Side-chain preferences of a minibinder against a bacterial DNA repair protein

The binder covers the exposed edge of a β-sheet in a bacterial DNA repair protein, together with part of the sheet's face and a neighbouring helix. Nonpolar and aromatic side chains fill the middle of this surface, and acidic ones line much of its rim. The effects described here, structures and outcomes alike, are computed predictions and may not match real binding.

Target sequence: MNSLKYKGYIARIDFDPEDEIFVGRVVGIKDIIGFHGESAKELRQAFEEAVDHYLASCKELNIKPQKSFSGKFVIRLSPEIHEKVALAAAETHKSLNSWIEDVLRTHVKVT

Starting binder, 75 residues: MEESEGLITIVMKKSKDETKEEAFEKIWEALKEIRRENPDLKFNLISPPIGDKLILRVKYRNFEDLKKLLEEKLQ

The binder's second strand pairs with the sheet edge through backbone hydrogen bonds to target I32, G34 and H36. Its first helix lies across the sheet, and its third strand meets the target helix. Each candidate carries substitutions in the binder and is compared with the baseline, the best design so far. Only improvements are carried forward.

The first candidate, R35→I, replaces a first-helix arginine that rests against target E38 and forms a salt bridge with it. The modelled complex appears far less stable than the baseline. No reliable binding arrangement emerges, possibly because a short, branched hydrocarbon suits this acidic rim poorly.

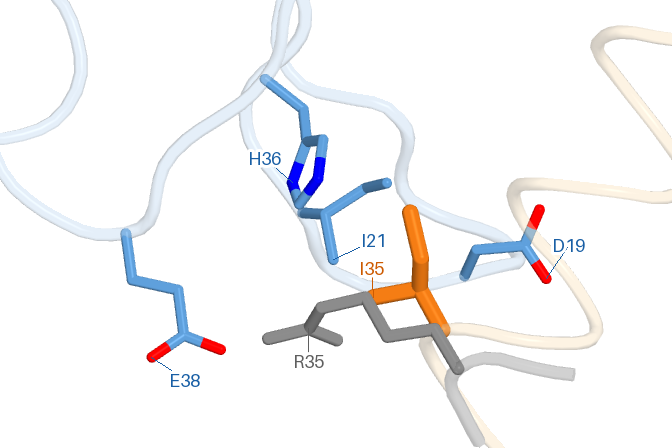
R35→I near target D19, I21, H36 and E38, with the old side chain gray, the new one orange and target residues blue. Each close-up shows one of several predicted models, with close polar atoms joined by dashes; the text counts only contacts that most of the models share.

S47→E alters a second-strand serine that meets target I32 through packing and a backbone hydrogen bond. This variant is predicted to be much the weaker binder. Its placement becomes uncertain, and repulsion from nearby target D31 is one possible cause.

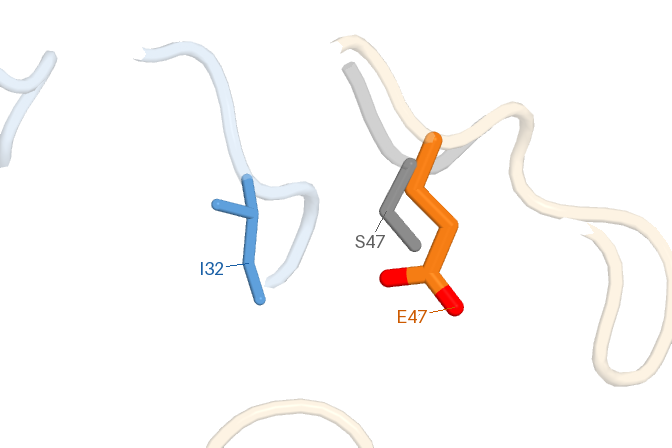
S47→E beside target I32.

F43→E + L45→Y changes two residues whose backbones bond to target H36 and G34 respectively, with the phenylalanine also lying against H36. Next to the baseline, the candidate is expected to bind far worse. It finds no dependable position. Either the new charge or the added bulk might disturb the strand pairing.

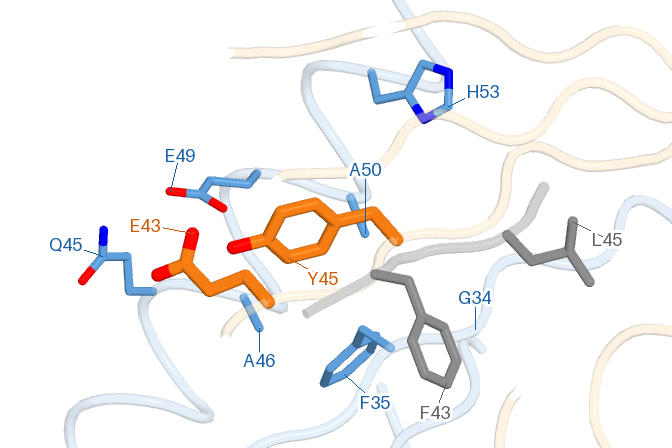
F43→E + L45→Y overlaid on the earlier pose, with target G34, F35, Q45, A46, E49, A50 and H53.

M1→Q affects the binder's first residue, which has no lasting contact with the target. The computed outcome is a large loss of engagement, and the complex is no longer well defined. Contacts do not explain this. The starting prediction may be easily upset, which argues for caution in interpreting other large losses from this baseline.

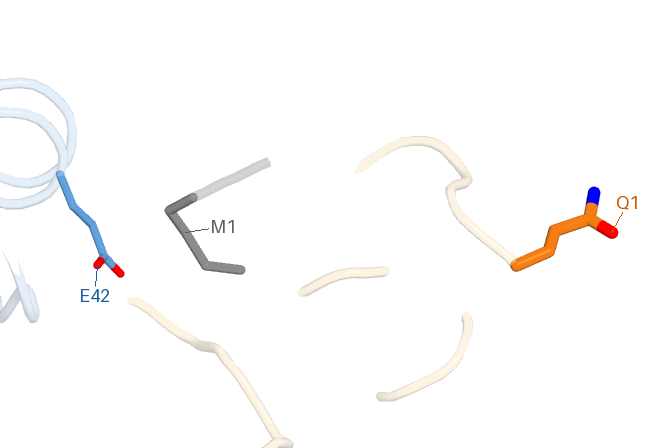
M1→Q overlaid on the earlier pose, with target E42.

W28→D replaces a first-helix tryptophan that spreads across target V23, R25, G34, F35 and H36. Predicted affinity falls sharply, and no convincing interface remains. A small, charged aspartate presumably cannot cover the patch occupied by the broad indole ring.

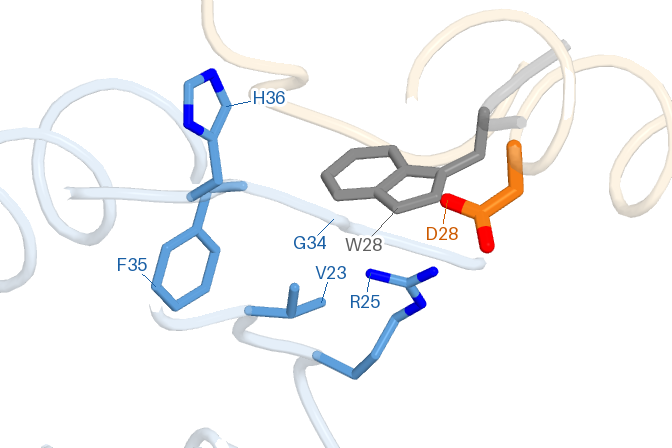
W28→D overlaid on the earlier pose, with target V23, R25, G34, F35 and H36.

F43→L + L56→I exchanges the ring lying against target H36 and a third-strand leucine that only grazes target H53. The prediction is greatly reduced binding. The binder cannot be placed reliably, so even conservative changes may disturb its packing, although neither can be blamed individually.

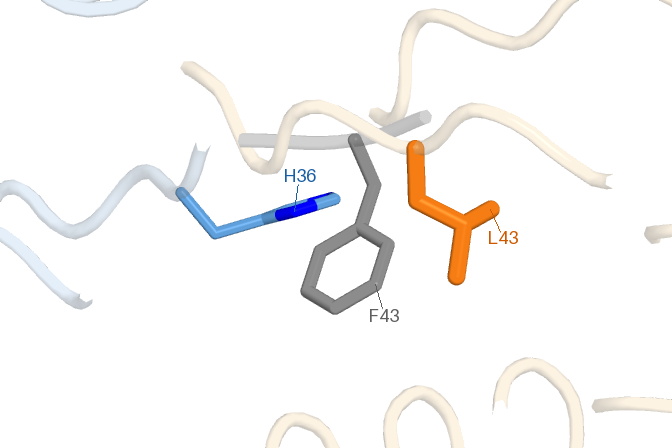
F43→L overlaid on the earlier pose, with target H36.

L45→N acts alone on the residue paired with target G34. With it, the modelled complex appears far less stable than the baseline, and its geometry is unresolved. Asparagine could make the same backbone bond, but it favors strands less than leucine and removes nonpolar surface that may support the pairing.

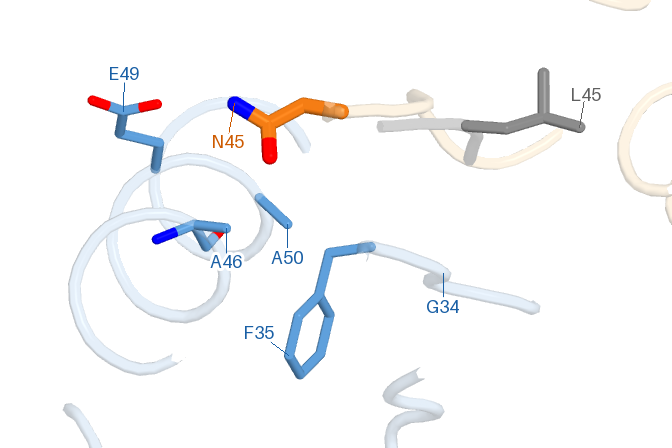
L45→N overlaid on the earlier pose, with target G34, F35, A46, E49 and A50.

K20→D reverses the charge of a first-helix residue that only brushes target I32. The variant is predicted to be much the stronger binder and becomes the baseline. The aspartate remains just as peripheral, but contacts shift elsewhere. Binder R57 leaves target H53 for target S57 and a salt bridge with E60, and binder I50 reaches target L61. Packing is lost at target E38 and I63. The benefit is probably indirect, perhaps because aspartate stabilizes the helix near its amino end.

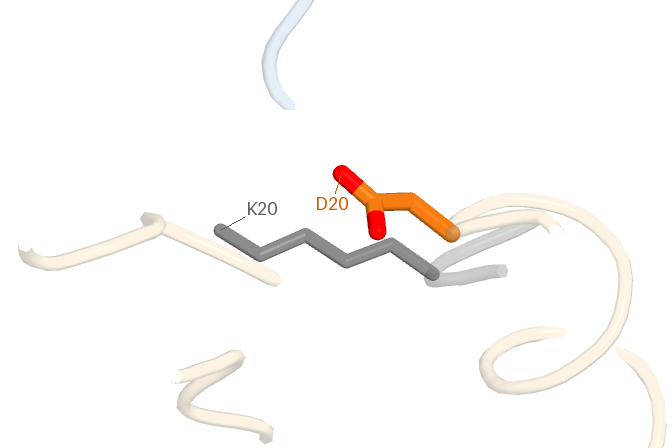
K20→D, with no target residue close enough to be drawn.

F24→W + R57→Y alters a phenylalanine lying on target R25 and I32, and the arginine bonded to target S57 and E60. The candidate is expected to bind worse than the baseline. The tryptophan adds contact with target G34, while the tyrosine rests on target S57 and L61 without either polar bond. Binder E21 gains a salt bridge to target R25, but binder W28 loses contact with that residue. Either the lost bonds or the altered packing could be responsible.

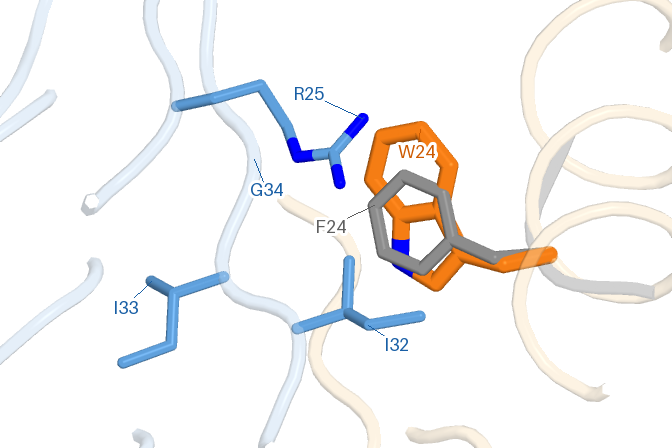
F24→W with target R25, I32, I33 and G34.

P48→H replaces a second-strand proline that leans on target I63. The computed outcome is improved engagement, and the substitution is kept. Histidine hydrogen-bonds to target D31 and S57 while fitting against Y54, L61 and I63. A ring with polar nitrogens plausibly suits this mixed pocket better than proline does.

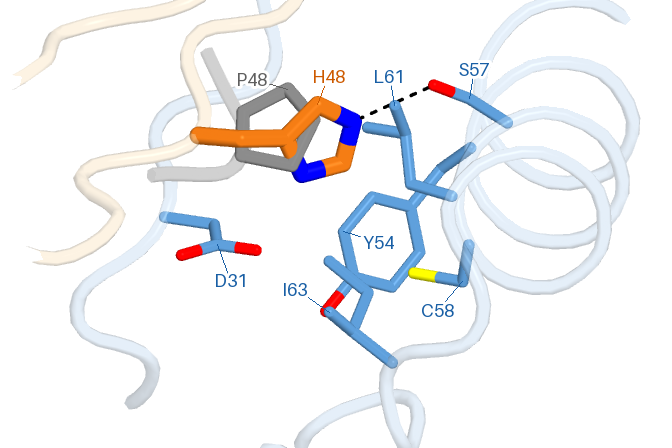
P48→H among target D31, Y54, S57, C58, L61 and I63.

K59→S shortens a third-strand lysine that now lies against target H53. Predicted affinity holds roughly steady, so the baseline stands. Serine preserves the contact, suggesting that neither length nor charge matters much here.

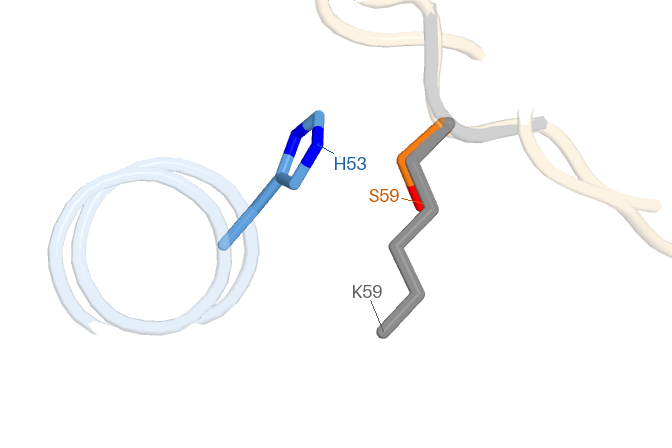
K59→S beside target H53.

E2→S + R35→K changes a loop residue with no persistent target contact and the arginine that now touches target H36 and pairs with E38. The prediction is essentially unchanged binding. The serine stays free of the target, and lysine preserves both interactions, as might be expected of another long, positive side chain.

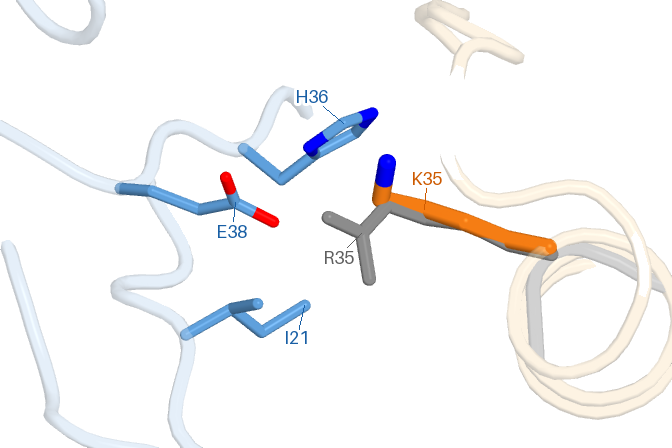
R35→K with target I21, H36 and E38.

E25→A + S47→W replaces the glutamate that forms a salt bridge with target R25 and the serine paired with target I32. The modelled complex appears less stable than the baseline. Tryptophan keeps the backbone bond and adds packing against I32, but target R25 loses both the bridge and its contact with binder W28. Those losses may outweigh the gain, though the two substitutions are not separated.

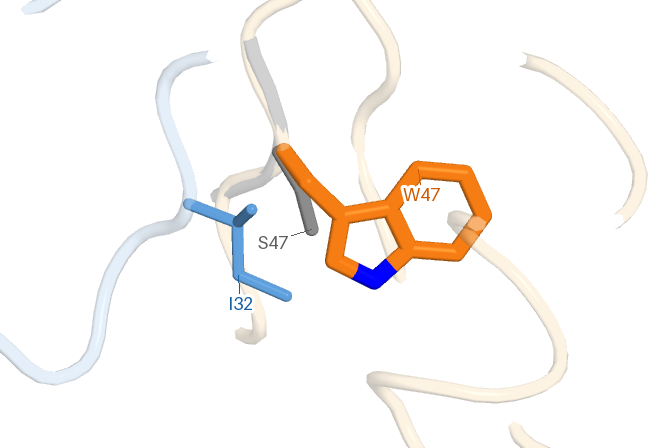
S47→W beside target I32.

R35→K alone revisits the arginine contacting target H36 and E38. This variant is predicted to be about as good a binder as the baseline. Lysine still touches H36 but here lacks the salt bridge, which suggests that this particular bond is dispensable.

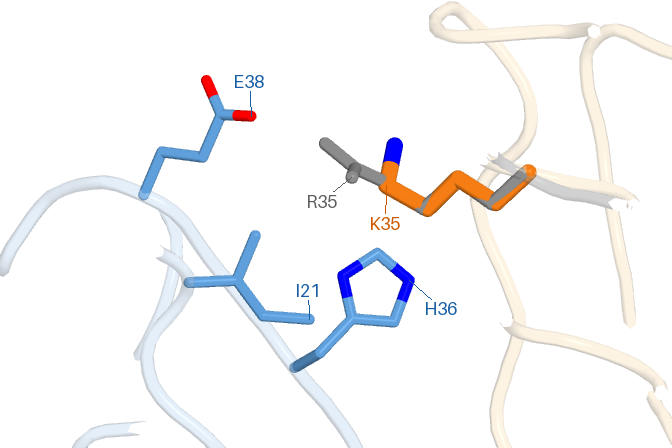
R35→K as a single substitution, with target I21, H36 and E38.

R35→K + E71→K combines that exchange beside target H36 and E38 with a charge reversal in the second helix, off the interface. The candidate is expected to bind about equally well. Binder K35 again retains only the H36 contact, and binder K71 finds no partner, probably leaving its charge with little influence.

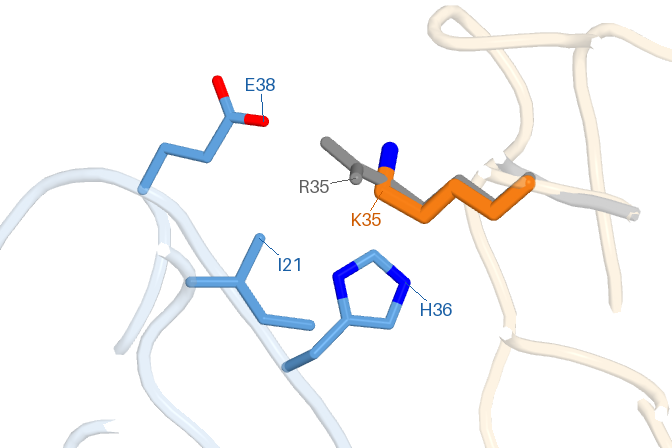
R35→K in the double substitution, with target I21, H36 and E38.

E71→K alone changes the second-helix glutamate, which has no regular partner on the target. Computed engagement shows no appreciable change. The lysine likewise stays clear, and added packing between binder K32 and target D19 seems to count for little.

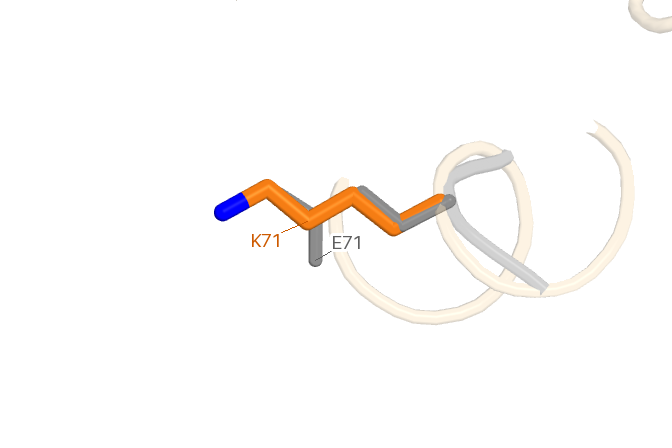
E71→K, with no target residue near enough to be shown.

S47→Q + L56→F changes the serine paired with target I32 and a leucine that now has no sustained target contact. Predicted affinity rises, and both substitutions enter the baseline. Glutamine retains the backbone bond and also lies against I32, while phenylalanine stays off the target. Since tryptophan made the same contacts in a losing candidate, they may not be the whole explanation. Phenylalanine might improve the binder's own packing, but neither substitution is tested alone.

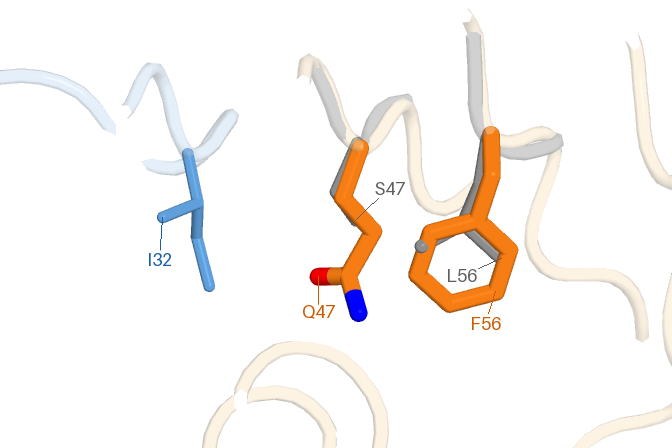
S47→Q + L56→F with target I32.

K59→L puts a nonpolar residue in place of the lysine against target H53. The prediction is little effect on binding, and lysine is retained. Leucine maintains the contact just as serine did, consistent with a tolerant position.

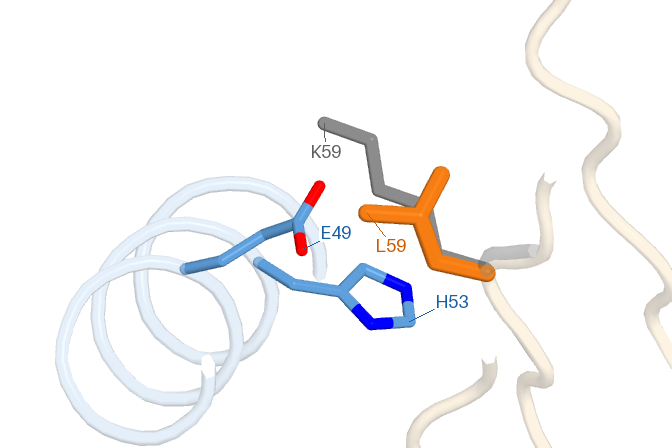
K59→L with target E49 and H53.

The best design overall carries K20→D + S47→Q + P48→H + L56→F. It has a confidently modelled interface and is predicted to bind far better than the starting design.

Final sequence: MEESEGLITIVMKKSKDETDEEAFEKIWEALKEIRRENPDLKFNLIQHPIGDKLIFRVKYRNFEDLKKLLEEKLQ

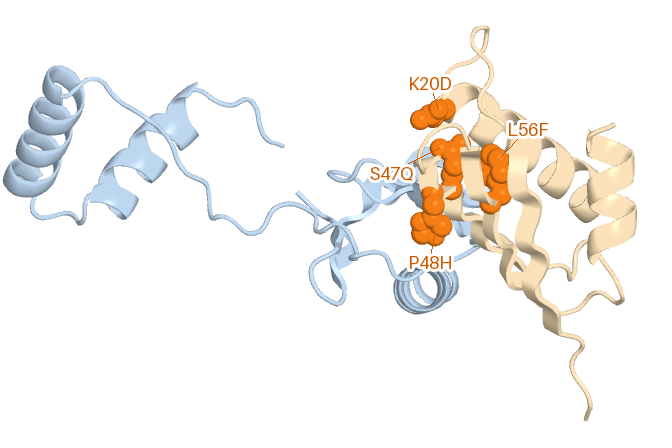
The final complex, with the target pale blue, the binder pale orange and side chains that differ from the start as orange spheres.

The predictions favor a binder whose second strand pairs with the target's sheet edge through positions 43, 45 and 47. The preferred design keeps phenylalanine at 43 and leucine at 45, with N44 hydrogen-bonded to target H53 and nonpolar I46 against target I33, H53 and Y54. Position 48 benefits from histidine, which can both pack and hydrogen-bond. Glutamine at 47 is favored together with phenylalanine at 56, and aspartate at 20 helps despite making almost no contact.

On the first helix, aromatic F24 and W28 cover the target's sheet, and acidic E25 meets target R25. Positive binder residues at 32, 35, 36, 42 and 57 complement the acidic rim, with lysine or arginine serving at 35. Positions 2, 59 and 71 tolerate the changes tried. The predictions argue against acids at 28 or 47, isoleucine at 35, asparagine at 45 and, without evident reason, glutamine at 1, although all were tested on an apparently fragile starting design. They also disfavor the combinations that replace F43, or that give up the salt bridge of binder E25 or R57 while separating binder W28 from target R25.